The target was a bacterial heavy metal-binding domain-containing protein.

Target sequence: MIFGGSKKFKNAGEDESRDLQNDQARDAYLSGKFKIVTTDSIDGRDVKLVFGLVVARGYNFDTAFYGLIARAMDAGAEAVLGYRENVAFHPEGDRFYSCYGTAVMLQPKK

Starting minibinder sequence: MRAKMIEVGKKLLVILYMKDENGKERPKGIEVVPLEEDDFIVNIEKAQPVDSEEEAEKVVRKYQ

Backbone model:
Amino acid sequence: MIFGGSKKFKNAGEDESRDLQNDQARDAYLSGKFKIVTTDSIDGRDVKLVFGLVVARGYNFDTAFYGLIARAMDAGAEAVLGYRENVAFHPEGDRFYSCYGTAVMLQPKK
Amino acid sequence: MRAKMIEVGKKLLVILYMKDENGKERPKGIEVVPLEEDDFIVNIEKAQPVDSEEEAEKVVRKYQ
Repeated sequence: MIFGGSKKFKNAGEDESRDLQNDQARDAYLSGKFKIVTTDSIDGRDVKLVFGLVVARGYNFDTAFYGLIARAMDAGAEAVLGYRENVAFHPEGDRFYSCYGTAVMLQPKK
Repeated sequence: MRAKMIEVGKKLLVILYMKDENGKERPKGIEVVPLEEDDFIVNIEKAQPVDSEEEAEKVVRKYQ
């Protein structure tokens, strides 16, 4: 169980399935198996298939960012192009993160 | 493709932008998603077609 705050250490009720999915997404991203770029393309890799615009939201960045990757991977994508993020501040001080981009499968390199 | 997201009531309106022949981003579709959805995929083929900012704005106003 990963805790960034004292309140979470007392409670073992976190959804371990969701944590596992996000950990798998993080591993795929950090290893380069899943690619994210802010541009419309990855050099030398043409788009094979566009799954659509993938969106994930959450109250912390890691949830939104790795949730995005997990959702894209679940659809069969290997990359997100045109990656964008938005952070909103609610009047009561809460943060809200939105991460999005185009989920794609790429052609093999020549 | 890019998106603009607008919350209206209990709905999230996702406006999809695609580049035209001149490289300029233009709205091409709008999909309406329940606001409680934390993650999802929007497909341009399922979105309501629009062809301009004015058309997109008209669709958004229907929910306001």

All structures and binding effects described here were computed, and none was measured.

## Mutant 1: positions 1 and 40

Changing binder Met1 to Lys and Phe40 to Tyr was predicted to be strongly deleterious. Met1 had rested against target Leu53, while Phe40, in the binder's fourth strand, had lain against target Val55 and shared backbone hydrogen bonding with it. The mutant could not be placed reliably on the target. Both mutations added polarity beside hydrophobic residues, a plausible cost, but their effects could not be separated. The starting sequence remained the working design.

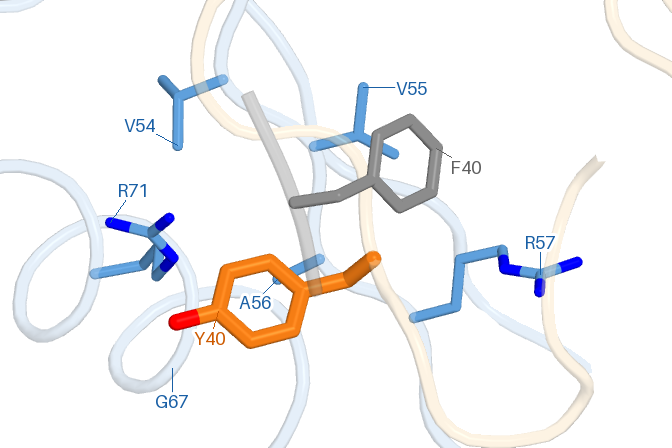
Phe40 to Tyr is overlaid on the earlier pose near target Val55, Ala56 and Arg57, with the old side chain gray, the new one orange and target residues blue. Here and below, any dashes link polar atoms that lie close in one sampled model; the text counts only contacts that most of the models share.

## Mutant 2: positions 7 and 37

Binder Glu7 to Arg with Glu37 to Arg was predicted to destabilize the complex. Glu7, in the first strand, had grazed target Arg57, and the backbone of loop residue Glu37 had hydrogen-bonded to that same arginine. No dependable binding mode emerged, perhaps because two new positive charges repelled it. Neither mutation was kept.

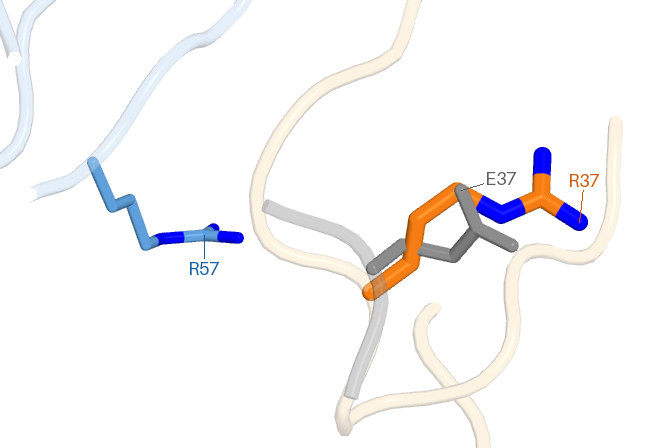
Glu37 to Arg is shown with target Arg57.

## Mutant 3: positions 39 and 42

A large predicted benefit followed from binder Asp39 to Ser and Val42 to Ile, both in the fourth strand. Serine gave up the aspartate's salt bridge to target Arg71 but still touched Ala56 and Arg71. Isoleucine preserved the backbone pairing with target Leu53.

The preceding binder loop also gained contacts: Glu36 and Glu37 engaged target Lys10 through backbone hydrogen bonding and a salt bridge, respectively, and Asp38 met target Phe9. These may have outweighed the lost charge pair, although neither mutation could be credited alone. This mutant became the working design.

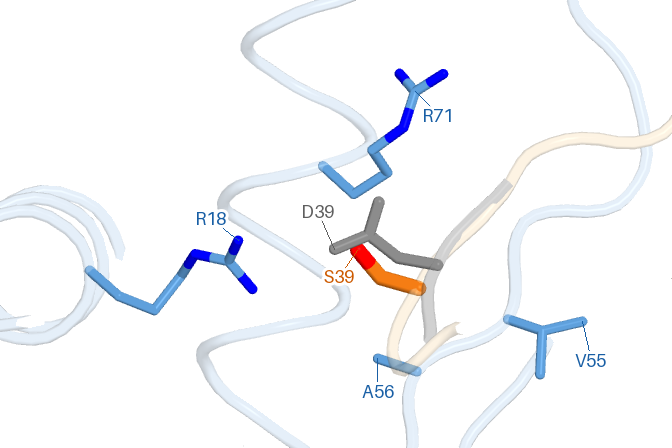
Asp39 to Ser is shown among target Arg18, Val55, Ala56 and Arg71.

## Mutant 4: positions 37 and 39

Binder Glu37 to Asp together with Ser39 to Asp was predicted to be deleterious. The restored Asp39 formed salt bridges with target Arg18 and Arg71. The shorter Asp37, however, lost its bonds to target Lys10 and Arg57, and its neighbors' contacts with target Phe9 and Lys10 also lapsed. The new salt bridges apparently did not compensate for the loosened loop, and the pair was discarded.

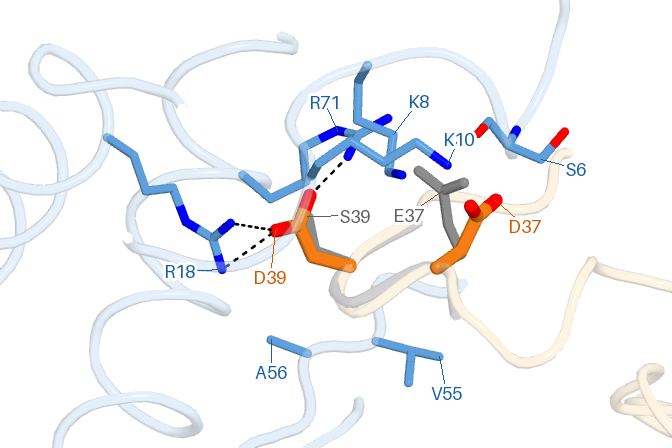
Ser39 to Asp and Glu37 to Asp are shown with target Lys10, Arg18, Ala56 and Arg71.

## Mutant 5: position 48

Replacing binder Gln48 with Ile was predicted to destabilize the complex. Neither residue at this loop position made lasting contact with the target, so the interface offered no explanation. Gln48 was retained.

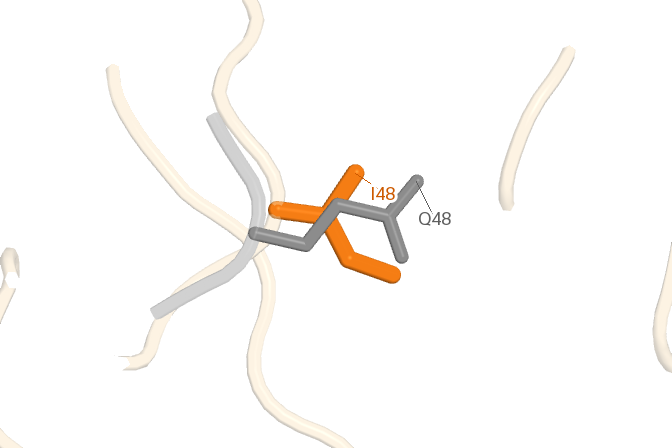
Gln48 to Ile is shown with no target residue near enough to draw.

## Mutant 6: positions 16 and 37

The prediction for binder Leu16 to Pro with Glu37 to Leu was deleterious. Leu16, in the second strand, had nestled against target Leu53, which proline only brushed. Proline also lacks the amide hydrogen used in strand pairing. Leu37 lost the glutamate's bonds to target Lys10 and Arg57. Either change could have outweighed the contacts gained by binder Leu12 and Ile42, and both were dropped.

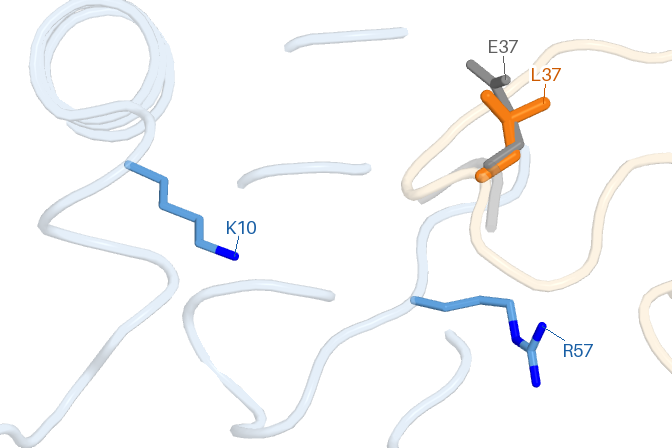
Glu37 to Leu is shown beside target Lys10 and Arg57.

## Mutant 7: positions 37 and 41

Mutating binder Glu37 to Ile and Ile41 to Ser was predicted to destabilize the complex severely. Ile41, in the fourth strand, had covered target Gly52, Val54 and Arg71, a patch that a small polar serine would probably leave poorly filled. Isoleucine at 37 could not replace the salt bridge to target Lys10. The mutant's position on the target was uncertain, and the working design stood.

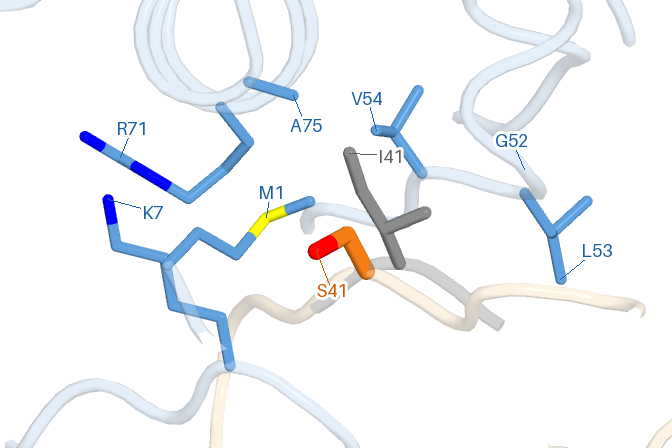
Ile41 to Ser is shown near target Gly52, Val54, Arg71 and Ala75.

## Mutant 8: positions 5 and 35

Binder Met5 to Val, combined with Leu35 to Ile, was predicted to be deleterious. From the first strand, methionine had reached target Val55 and Tyr100, whereas the shorter valine only skimmed Val55, Arg57 and Ser98. In the loop, Ile35 kept the backbone hydrogen bond to target Arg57. Binder Glu7 and Leu12 gained contacts with that arginine, while Met1, Leu16 and Lys19 lost contacts elsewhere. Reduced reach at position 5 was a plausible but unproven cause, and neither mutation was adopted.

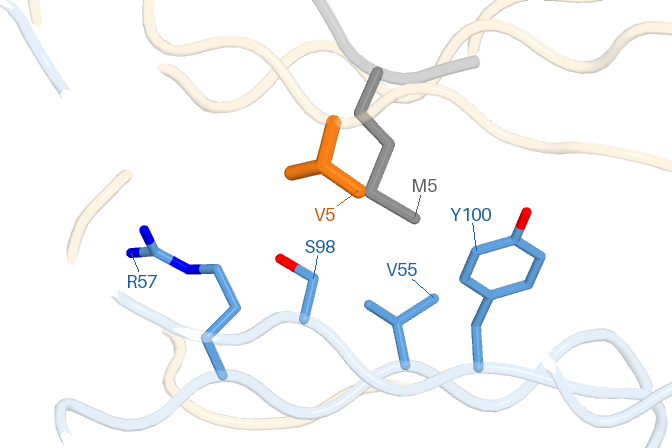
Met5 to Val is shown facing target Val55, Arg57, Ser98 and Tyr100.

## Mutant 9: positions 38 and 47

Two loop mutations, binder Asp38 to Glu and Ala47 to Val, were predicted to stabilize the complex. Like the aspartate, Glu38 touched target Phe9, formed a salt bridge with Arg18 and paired its backbone with Arg57. Position 47 stayed clear of the target.

Elsewhere, binder Glu7 gained a salt bridge to target Arg57, Leu12 settled against that arginine, and Ile42 against target Leu53, while binder Met1, Leu16 and Glu37 each lost an interaction. The longer glutamate may have allowed a better overall fit, though a contribution from Val47 could not be excluded. Both mutations entered the working design.

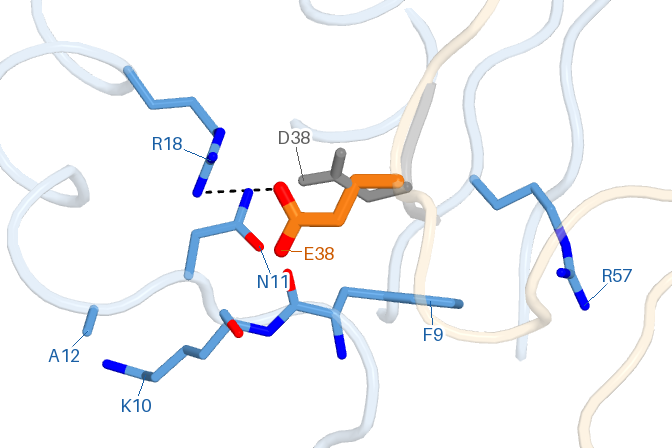
Asp38 to Glu is shown with target Phe9, Lys10, Arg18 and Arg57.

## Mutant 10: positions 16 and 35

A strongly deleterious effect was predicted for binder Leu16 to Tyr with Leu35 to Ile. Tyrosine, like the leucine in this working design, made only glancing contact with target Leu53. Ile35 gained a backbone hydrogen bond to target Arg57 and binder Met5 reached target Ser98, while binder Ile44 left target Gly52. These modest shifts did not explain so large a penalty. The pair was rejected.

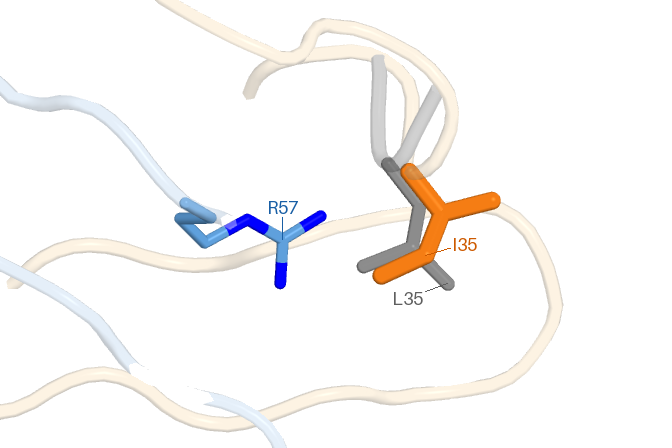
Leu35 to Ile is shown next to target Arg57.

## Mutant 11: position 38

On its own, binder Glu38 to Val was predicted to destabilize the complex. Valine kept the backbone pairing with target Arg57 but lost both the salt bridge to Arg18 and the contact with Phe9. This suggested that the glutamate's side chain contributed beyond what the backbone supplied, and Glu38 stayed.

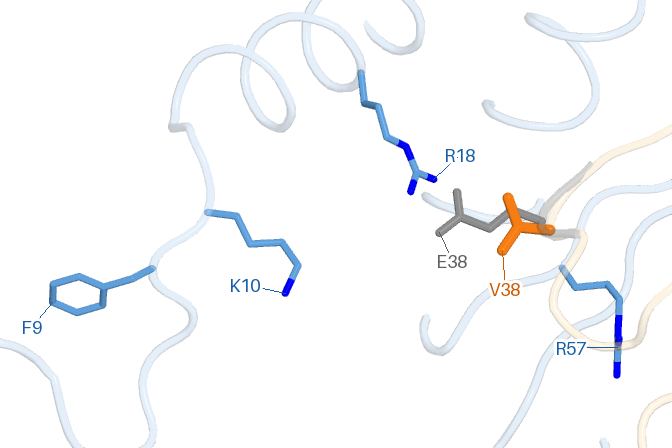
Glu38 to Val is shown near target Phe9, Lys10, Arg18 and Arg57.

## Mutant 12: position 42

Returning binder Ile42 to Val was predicted to be deleterious. Backbone pairing with target Leu53 survived, but the close side-chain contact did not. Binder Met1, Leu16 and Glu37 regained earlier interactions, while Glu7 and Leu12 lost target Arg57 and Ala3 drew away from target Tyr100. This single mutation isolated a preference for isoleucine, probably because its extra methyl group filled the space beside Leu53. Ile42 was kept.

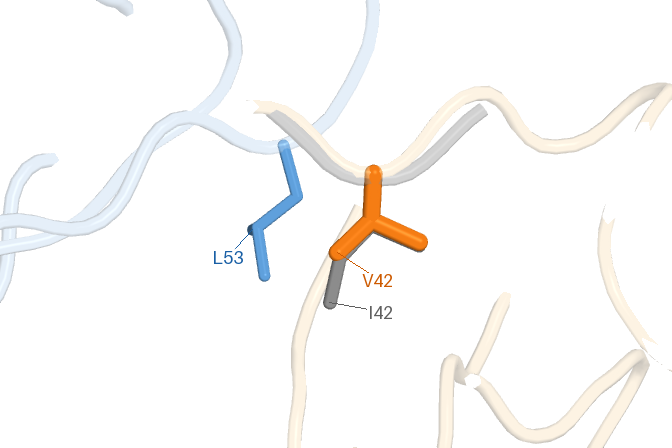
Ile42 to Val is shown against target Leu53.

## Mutant 13: positions 36 and 38

Binder Glu36 to Tyr and Glu38 to Tyr were together predicted to destabilize the complex. Glu36 had only skirted target Lys8 and Phe9, whereas Tyr36 lay across Lys7, Lys8, Phe9 and His90 and hydrogen-bonded to Lys10 and His90. Tyr38 reached target Thr63 and Gly67 and hydrogen-bonded to Asn22, but could not form the salt bridge to Arg18. As with valine, loss of that charge may have mattered, despite the broader contact. Both glutamates were retained.

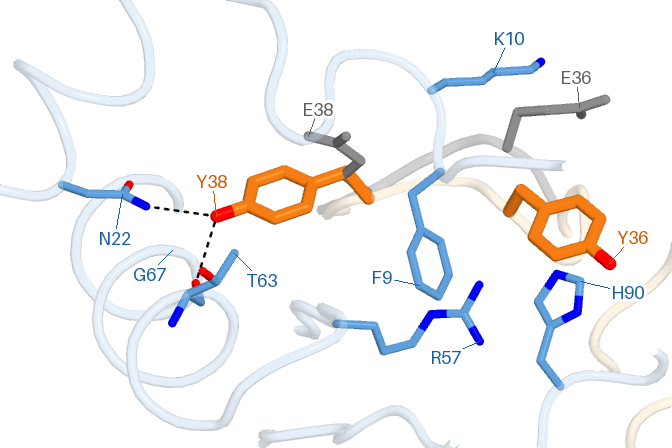
Glu38 to Tyr and Glu36 to Tyr are shown with target Phe9, Asn22, Arg57, Thr63 and His90.

## Mutant 14: position 41

The single mutation of binder Ile41 to His was predicted to be highly deleterious. Histidine still touched target Gly52 and Val54, reached Ala75 and hydrogen-bonded to the backbone of Phe51, but left Arg71. Binder Glu7 and Leu12 also lost target Arg57. A flat, polar ring probably fitted this largely nonpolar patch less well than a branched aliphatic chain, a reading consistent with the earlier mutant containing Ser41. Isoleucine remained.

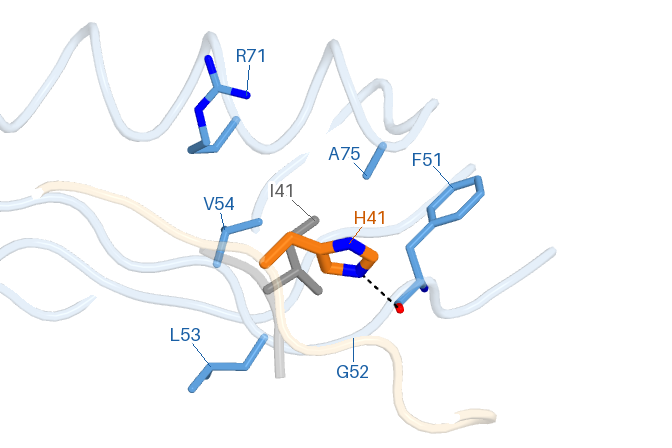
Ile41 to His is shown among target Phe51, Gly52, Val54, Arg71 and Ala75.

## Mutant 15: position 36

Binder Glu36 to Pro was predicted to be deleterious. The glutamate's light contact with target Lys8 and Phe9 vanished. So small a loss hardly explained the result, and proline may also have constrained the loop unfavorably. It was not adopted.

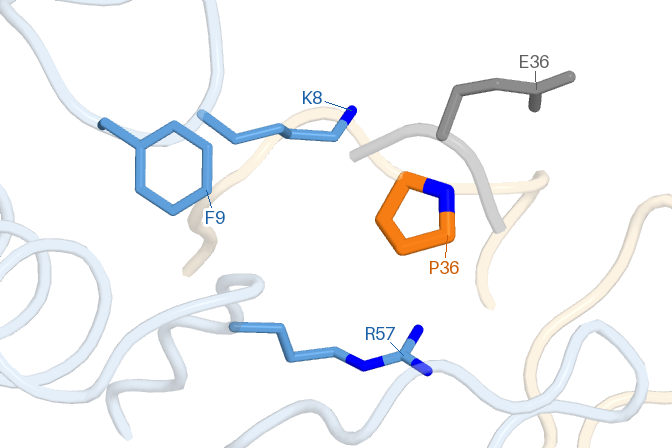
Glu36 to Pro is shown near target Lys8, Phe9 and Arg57.

## Mutant 16: position 36

Changing binder Glu36 to Trp was predicted to be essentially neutral. The large ring lay against target Lys8, Phe9 and His90, and binder Met1 and Ala3 gained contacts. Meanwhile, binder Glu7 and Leu12 lost target Arg57, and Ile44 lost target Gly52. Gains and losses appeared to cancel, and the working design kept Glu36.

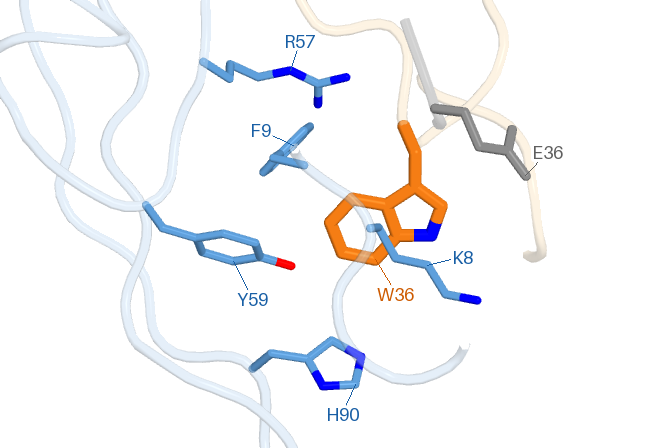
Glu36 to Trp is shown with target Lys8, Phe9, Arg57, Tyr59 and His90.

## Mutant 17: position 18

Binder Met18 to Glu was predicted to be beneficial. This second-strand position had no persistent target contact before or after, although binder Ile44 newly met target Leu53. The effect was presumably indirect, and the contacts did not establish its cause. Glu18 joined the working design.

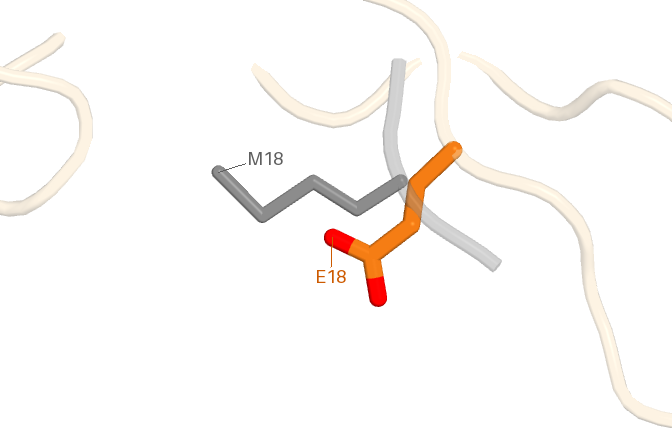
Met18 to Glu is shown with no target residue within drawing distance.

## Mutant 18: positions 39 and 44

Binder Ser39 to Phe with Ile44 to Ser was predicted to destabilize the complex greatly. Phenylalanine kept the contacts with target Ala56 and Arg71 and added Arg18 and Gly67. In the loop after the fourth strand, Ser44 lost the isoleucine's hold on target Gly52 and Leu53. Crowding at 39, lost hydrophobic contact at 44, or both could have been responsible. Neither mutation was carried forward.

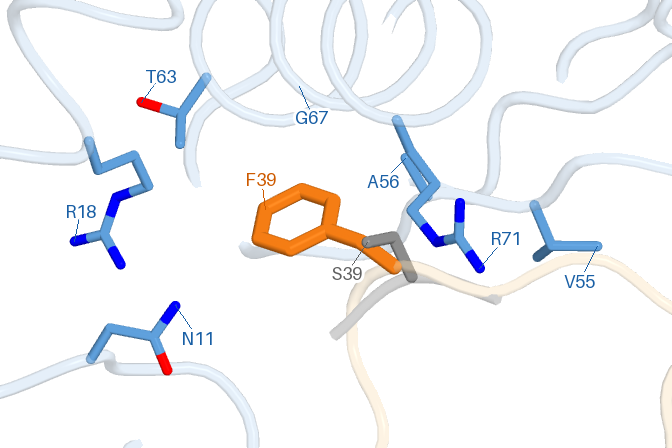
Ser39 to Phe is shown among target Arg18, Ala56, Gly67 and Arg71.

## What the predictions favored

The best design carried Met18 to Glu, Asp38 to Glu, Asp39 to Ser, Val42 to Ile and Ala47 to Val. It was predicted to be far more favorable than the starting design, and its interface was modelled with confidence.

Final sequence: MRAKMIEVGKKLLVILYEKDENGKERPKGIEVVPLEEESFIINIEKVQPVDSEEEAEKVVRKYQ

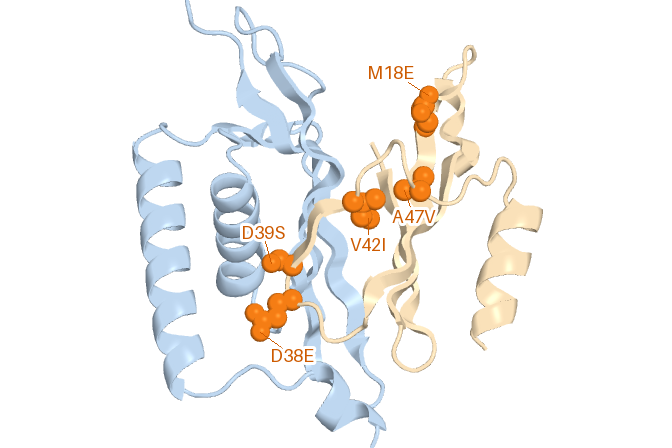
The final complex is shown with the target pale blue, the binder pale orange and the side chains that differ from the start as orange spheres.

The predictions favored a binder strand paired along the target's Leu53 to Arg57 segment through the backbones of binder residues 38, 40 and 42. Single mutations supported isoleucine at 41, over target Gly52 and Val54, isoleucine at 42, beside Leu53, and glutamate at 38, opposite Arg18.

Paired mutations gave less certain support for hydrophobic Met5 and Phe40 against target Val55, Ile44 against Gly52 and Leu53, and a small Ser39 near Ala56 and Arg71. They also suggested keeping glutamates at binder positions 7 and 37, near the target's basic residues. Binder Ala3 against target Tyr100 and Leu12 against Arg57 completed the interface but were never varied.

The predictions argued against polar replacements in the hydrophobic contacts, positive charge near target Arg57, loss of the acid at binder position 38 and proline at 36. Aromatic residues that enlarged the contact area brought no predicted gain in any mutant tried.